User: This site on a thioesterase from an Actinomycetota bacterium mixes greasy side chains with acids and bases. How can a minibinder cover it without paying too much to strip water from the polar groups?

Target sequence: METFRGIVRPNEIDQMGHMNVAYYVDKFDHGSWGFFGEIGMDAAWMVEHHRGMMAVDQHIKYRAELVAGDRVIVTTDVLGLTEKTIRILHTMTNIGTGNVAATAEMVAVFVDLDNRSGLPLPPDVRAVVERLRDTK

Starting binder: HDDDETLTWRFRFPNGATLTLVAERGDDDDDDDDDDDYSLAEQRLSFPIDSEPSPEEYRRAQELADRMMDAAMAGRFDEFRALAARFQEEVVN

Structure prediction before any mutation:
Amino acid sequence: METFRGIVRPNEIDQMGHMNVAYYVDKFDHGSWGFFGEIGMDAAWMVEHHRGMMAVDQHIKYRAELVAGDRVIVTTDVLGLTEKTIRILHTMTNIGTGNVAATAEMVAVFVDLDNRSGLPLPPDVRAVVERLRDTK
Amino acid sequence: HDDDETLTWRFRFPNGATLTLVAERGDDDDDDDDDDDYSLAEQRLSFPIDSEPSPEEYRRAQELADRMMDAAMAGRFDEFRALAARFQEEVVN
Repeated sequence: METFRGIVRPNEIDQMGHMNVAYYVDKFDHGSWGFFGEIGMDAAWMVEHHRGMMAVDQHIKYRAELVAGDRVIVTTDVLGLTEKTIRILHTMTNIGTGNVAATAEMVAVFVDLDNRSGLPLPPDVRAVVERLRDTK
Repeated sequence: HDDDETLTWRFRFPNGATLTLVAERGDDDDDDDDDDDYSLAEQRLSFPIDSEPSPEEYRRAQELADRMMDAAMAGRFDEFRALAARFQEEVVN
């Protein structure tokens, strides 16, 4: 599913004329926030009770450079889950060329931010994630 | 010949975090004097589940890892080592 759409901005370009890797990571992070919103993570409830989804493993592969003005889309697939974790794959695509610019495989843990321990996924969130895993 | 050579750096930190950086040699480099032109191919940052950093600590670790990779790809290995030491101080502690 689409979790982010944006344009590479001039201020995101390094001295070599290409988007700095930090902005790949930033766009993937926006994709993650979009995904968690889509699976029913209530942001207000999480802030009030001090809960979060914490990325404990992130594996990025860079495939193509991006330049200012390139339009990008991030799509997110569910690869799997455990009692406390969700494994997802973000794919960043340059809309103009159709090429994959980068991928990010990520494991996120549902955590209690006060004691920094993992918690079981809420049942309604688990049901949504399982449906997304199974329907591709 | 074989243009698939890669460089891999692996760091293991006292808190159990790990960082892996992979650079790959470019095939169509202009060869003007540099067979060592590398571009970032892969980056992996992992934390133990039971010692997760705050979201801000996580973002700092990624920023430092990006800067380390930039230095390594540019051949600035003194800067790379300084950033690696700073990574240990700022992210692991």

Model: Nonpolar surfaces need to fit together, and buried polar groups need partners to replace the water. All structures and binding effects here are computed estimates that only experiments could confirm. Each trial mutates the template, meaning the best design so far. That is initially the starting binder, which has no reliably predicted placement on the target.

User: What's the likely effect of R44D/Y58L, in the binder's third strand and first helix? Neither position has dependable contacts yet.

Model: Likely a loss in binding, so the template stays. The variant has no reliable placement either, leaving no contacts to explain the drop.

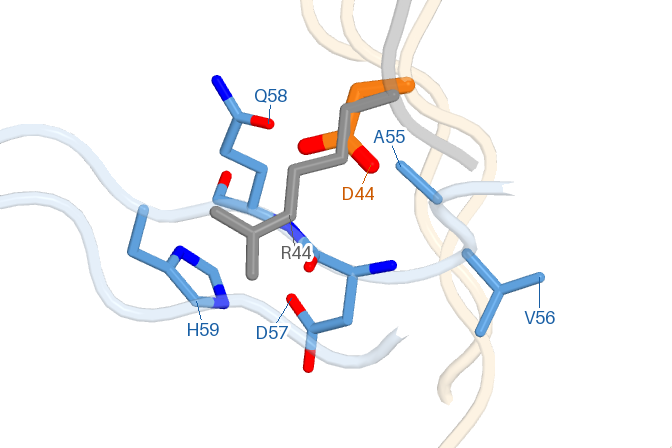
Close-up of R44D near target D57 and H59, with the old binder laid onto the new pose, the old side chain gray, the new one orange and target residues blue. In every panel, a dashed line is a polar contact in that particular model; the text goes by what most predictions agree on, which may be fewer bonds.

User: Predict the consequence of F47V, in the same strand and also without known partners.

Model: Probably no real change in engagement. The smaller side chain leaves the placement unresolved, and F47 is retained.

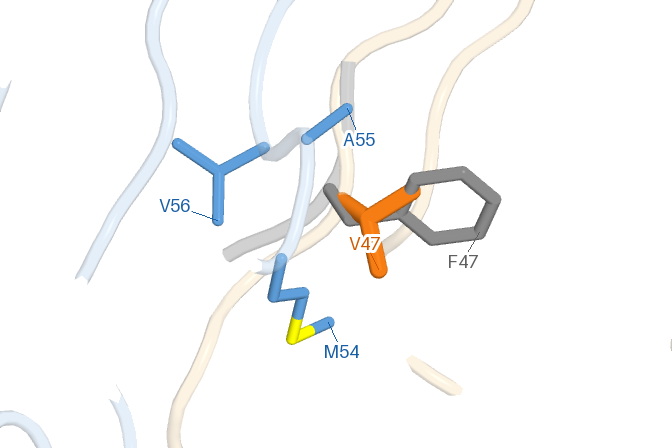
Close-up of F47V with target M54, A55 and V56.

User: Does the binder bind better with D70Q/A74E, at two helix positions with no established contacts?

Model: Yes, it is predicted to, and this becomes the template. A defined pose appears. Q70 hydrogen-bonds to target D14 and the backbone of V21, and rests against N20 and V21. E74 touches target M16 but lies near the like-charged D14. Trading an acid for an amide beside D14 plausibly helps, though the two mutations aren't separated.

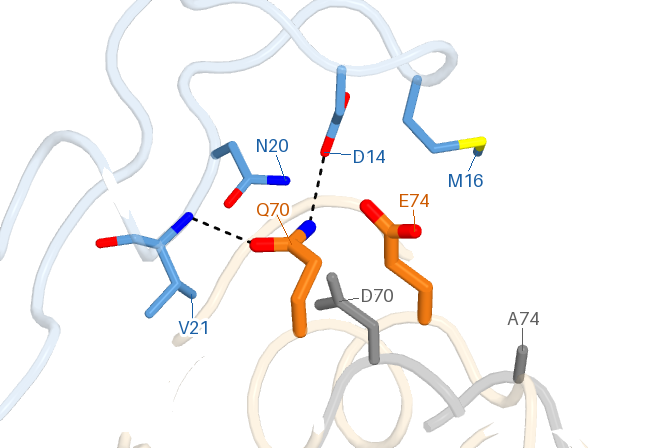
Close-up of D70Q/A74E with target D14, M16, N20 and V21.

User: Binder Y58 rests on target A55, and binder M73 only grazes target V21. With Y58F/M73R, does the binder become less sticky?

Model: No, it is modelled as stickier, and both carry forward. F58 lies against target A55, V56 and Q58. R73 forms salt bridges with target D14 and E65 and hydrogen-bonds to the backbone of M19. A ring without its hydroxyl may settle more easily, and arginine complements the acids, so either could contribute.

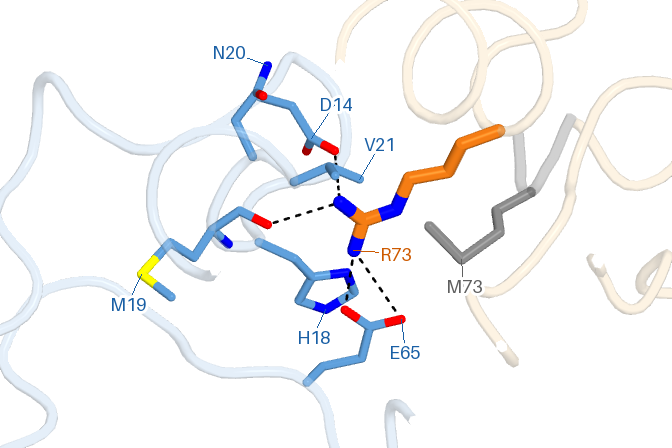
Close-up of M73R with target D14, M19, V21 and E65.

User: Binder E42 hydrogen-bonds to target H59 and touches K61, while binder L45 pairs backbones with target Q58. What's the likely effect of E42K/L45E?

Model: Likely a large loss in binding, and the template stands. The pose is no longer dependable. Lysine may be repelled by target K61, and glutamate is a poorer strand former than leucine, but the blame can't be divided.

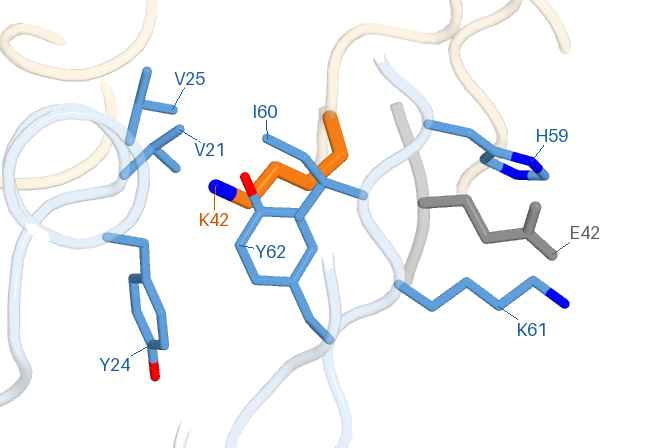
Close-up of E42K near target H59 and K61, with the variant laid onto the earlier design's pose.

User: Predict the consequence of L45Y alone, at that backbone pairing with target Q58.

Model: Probably weaker engagement, so L45 stays. The backbone bond survives, and binder F47 gains contact with target M54, A55 and V56. However, binder E52, P55 and E57 lose their links to target G118, M54 and R116, respectively. The bulkier ring may shift the binder's seating.

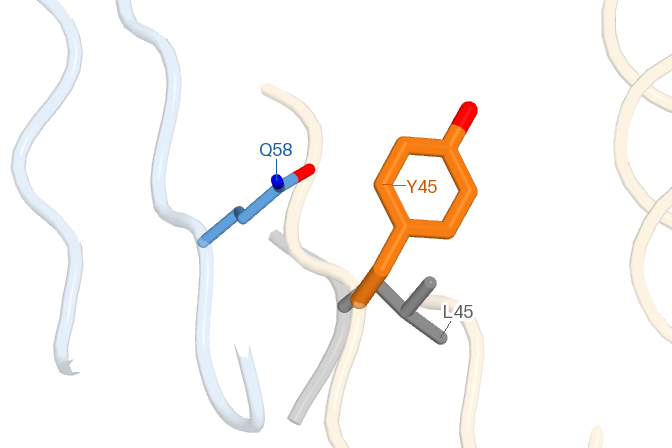
Close-up of L45Y with target Q58.

User: Binder Q70 hydrogen-bonds to target D14 and the V21 backbone, and touches N20. Does the binder bind better with Q70E?

Model: No, the prediction is worse, and Q70 is kept. Glutamate preserves the bond to the V21 backbone but loses the one to D14, and binder E57 loses its salt bridge to target R116. The shape is nearly identical, so the likely cause is replacing a hydrogen-bond donor with a negative charge beside D14.

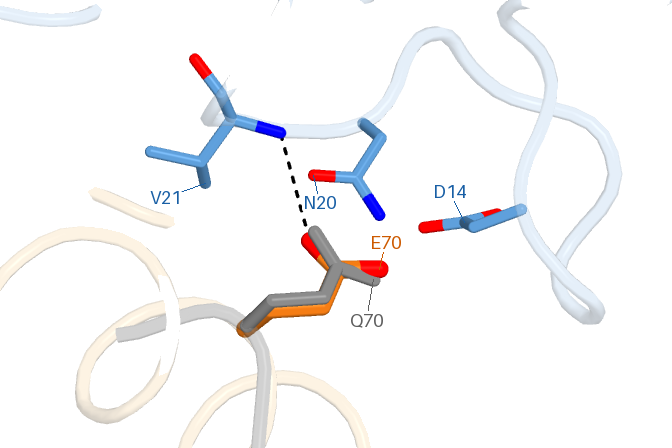
Close-up of Q70E with target D14, N20 and V21.

User: Binder S54, in a loop, just brushes target M54 and R116. Does S54L make the binder less sticky?

Model: No, it is predicted to be stickier, and L54 joins the template. The leucine has no consistent target contact in this model. Binder F58 gains target D57, while binder E52 and E57 lose their bonds to target G118 and R116. These contacts don't readily explain the gain.

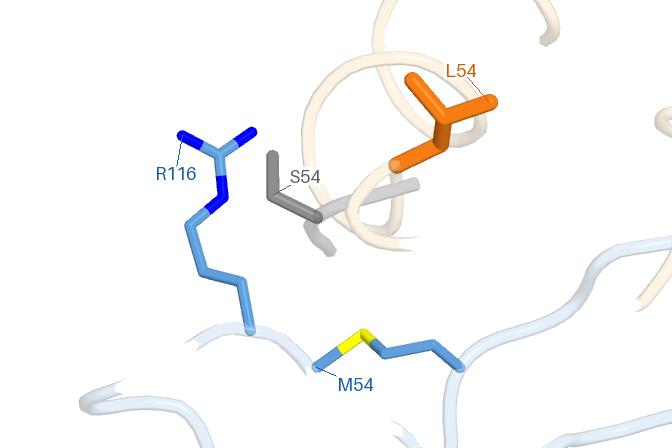
Close-up of S54L with target M54 and R116.

User: Binder A41 pairs backbones with target Y62, and binder E42 meets target H59 and K61. What's the likely effect of A41V/E42K?

Model: Likely a large loss, so neither is adopted. V41 keeps the backbone pairing, while K42 touches K61 without bonding to H59. Binder F58 and Q70 also lose packing against target D57 and V21, respectively. Both variants containing E42K fare badly, consistent with charge repulsion, although it never appears alone.

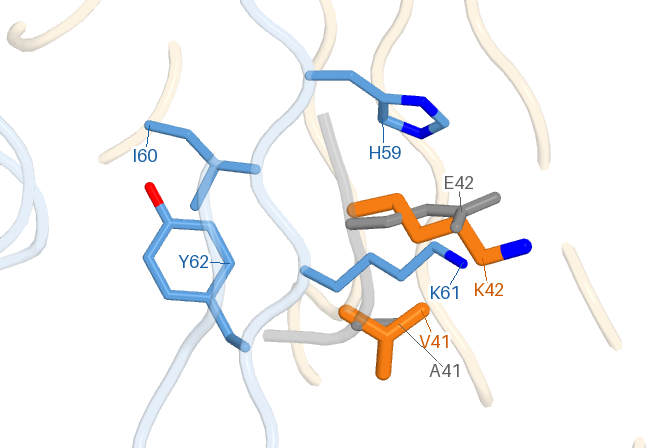
Close-up of A41V/E42K with target H59, I60, K61 and Y62.

User: Binder S46 hydrogen-bonds to target D57, and binder F47 pairs backbones with target V56. Predict the consequence of S46N/F47E.

Model: Probably much weaker engagement, leaving the template unchanged. The binder no longer has a credible placement. Both replacements tend to favor strands less, which might loosen the pairing, and glutamate brings charge toward a nonpolar valine.

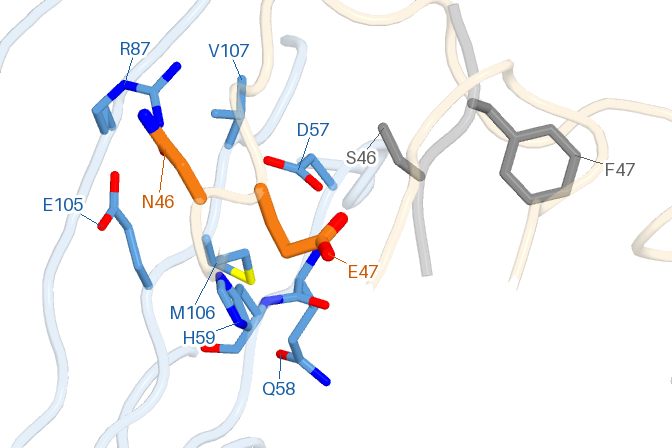
Close-up of S46N/F47E near target D57, Q58 and H59, with the variant laid onto the earlier design's pose.

User: Binder F58 covers target A55 through Q58, and binder D66 touches target V21 and V25. Does the binder bind better with F58Y/D66H?

Model: No, it is expected to bind far worse, and both are dropped. Y58 reaches only target A55, H66 sits against target A22 and V25, and binder Q70 stops packing against V21. The added hydroxyl may fit poorly, or histidine may displace the helix.

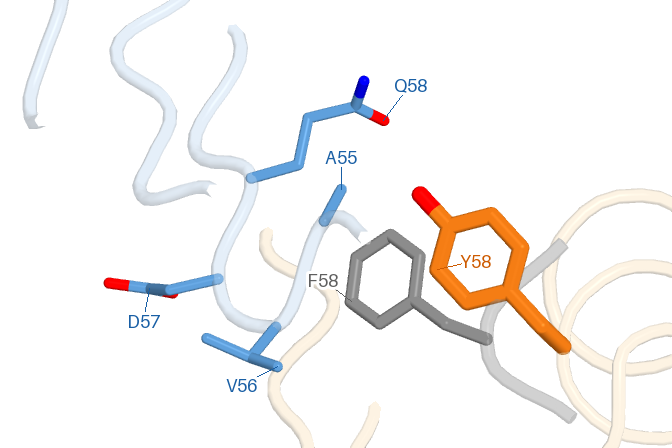
Close-up of F58Y with target A55, V56, D57 and Q58.

User: Take those same F58 contacts and binder F47's pairing with target V56. Does F47W/F58Y make the binder less sticky?

Model: Yes, much less sticky in the prediction, so the template holds. W47 maintains the backbone bond, but Y58 touches only target A55 and V56. Tyrosine again covers less than phenylalanine, though tryptophan's bulk could also matter.

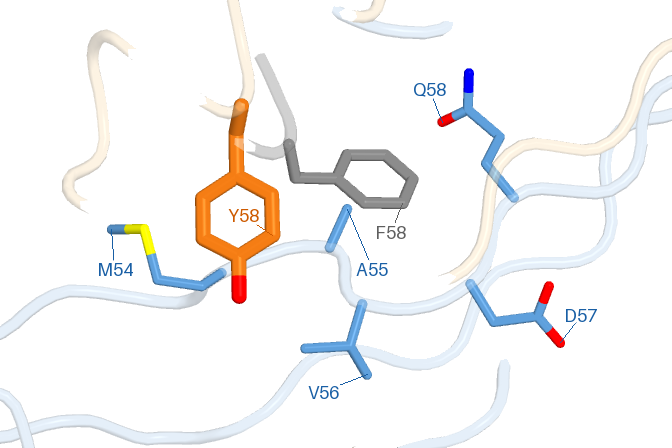
Close-up of F58Y with target residues M54 through Q58.

User: What's the likely effect of F58W alone, on that stretch from target A55 to Q58?

Model: Likely a large loss in binding, and F58 remains. Tryptophan finds no lasting target contact, and binder D66 and M69 both come away from target V21. This single mutation suggests that the larger ring doesn't fit and disturbs the helix's seating.

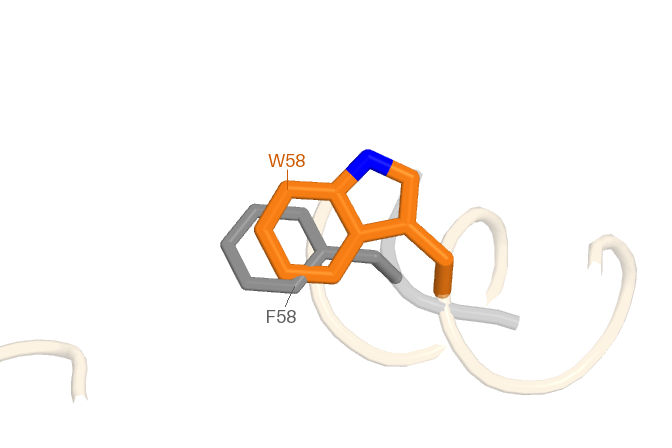
Close-up of F58W, with the old binder laid onto the new pose and no target residue near enough to draw.

User: Binder R44 forms a salt bridge with target D57 and leans on H59. Predict the consequence of R44T/F58Y, which also alters the ring over target A55 to Q58.

Model: Probably far weaker engagement, so neither carries forward. The placement becomes uncertain. Threonine cannot supply the salt bridge, which may compound a poorer fit of tyrosine.

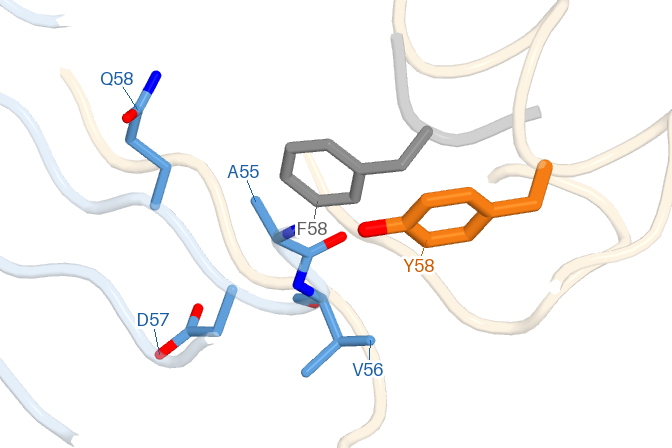
Close-up of F58Y near target A55 through Q58, with the variant laid onto the earlier design's pose.

User: Binder A41 and Q43 pair backbones with target Y62 and I60, respectively. Q43 also touches both and hydrogen-bonds to Y62. Does the binder bind better with A41T/Q43S?

Model: No, it is modelled as worse, and the template is kept. Both backbone pairings persist, and binder E52 gains target R116, but S43 loses glutamine's other contacts. Serine is probably too short, though T41 may contribute.

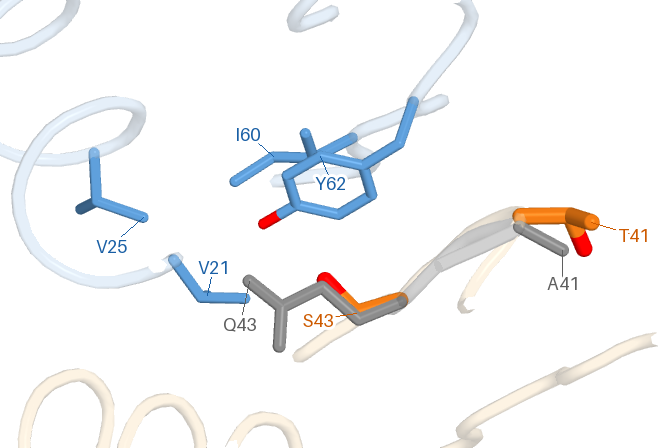
Close-up of A41T/Q43S with target V21, V25, I60 and Y62.

User: Binder D32, in a loop, has no regular target partner, while D66 touches target V21 and V25. Does D32S/D66N make the binder less sticky?

Model: No, it is computed to be stickier, and this becomes the template. S32 still has no partner, N66 keeps both valines, and binder E56 gains a salt bridge to target R116. A neutral amide should cost less than an acid to bury against valines, but D32S may share the credit.

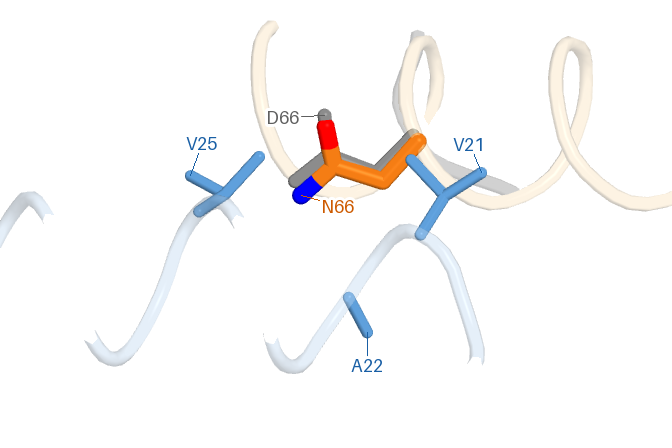
Close-up of D66N with target V21, A22 and V25.

User: Binder I49 rests on target V56, and binder E63 makes no sustained target contact. What's the likely effect of I49A/E63D?

Model: Likely a loss in binding, so both are discarded. Neither new residue holds the target. The nearby binder loop rearranges: P53 and P55 gain target M54, but P53 loses R116, and L54 gives up V109 and its backbone pairing with R116 while still touching that arginine. Alanine probably removes useful nonpolar support, and aspartate may also weaken the helix.

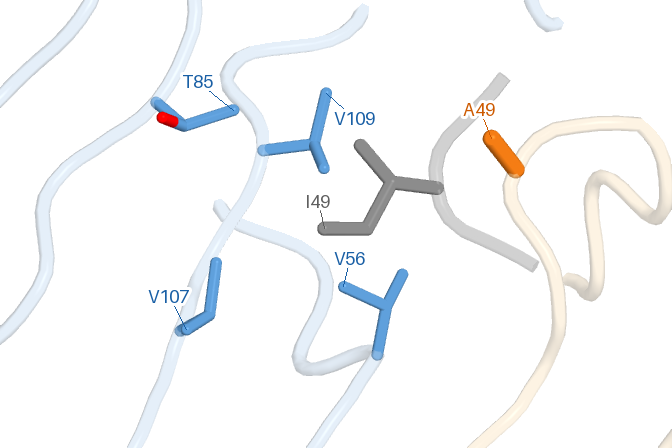
Close-up of I49A with target V56, T85, V107 and V109.

User: Which design is best overall, and what does this target want?

Model: The best carries D32S/S54L/Y58F/D66N/D70Q/M73R/A74E. It is predicted to bind far better than the start, with a confidently modelled interface.

Final binder: HDDDETLTWRFRFPNGATLTLVAERGDDDDDSDDDDDYSLAEQRLSFPIDSEPLPEEFRRAQELANRMMQAAREGRFDEFRALAARFQEEVVN

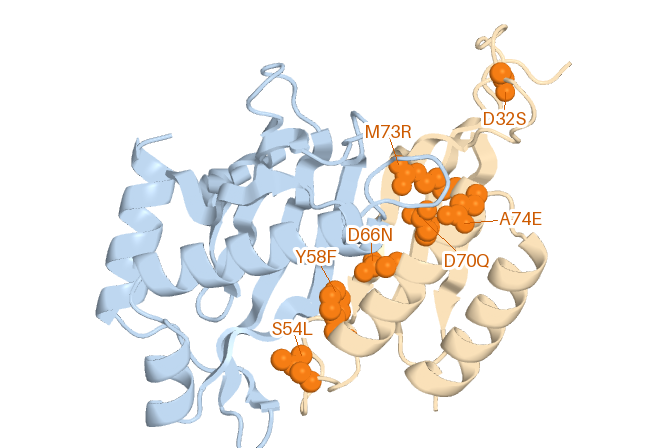
The whole final complex, with the target pale blue, the binder pale orange and side chains that differ from the start as orange spheres.

The predictions favor a binder strand whose positions 41, 43, 45 and 47 pair backbones with target Y62, I60, Q58 and V56. Along it, they favor an acid at 42 near target H59 and K61, a long amide at 43 reaching Y62, arginine at 44 for D57, and leucine over tyrosine at 45.

In the binder's loop, nonpolar I49 covers target V56, L54 meets target M54, V109 and R116, and acidic E56 pairs with R116. In its helix, the predictions favor phenylalanine at 58, neutral amides at 66 and 70 beside target V21, and arginine at 73 for target D14 and E65.

The clearest things to avoid, each tried alone, are tryptophan at 58, glutamate at 70 and tyrosine at 45. Lysine at 42, tyrosine at 58 and shorter side chains at 43, 44 or 49 also look unfavorable, although that evidence comes only from paired mutations.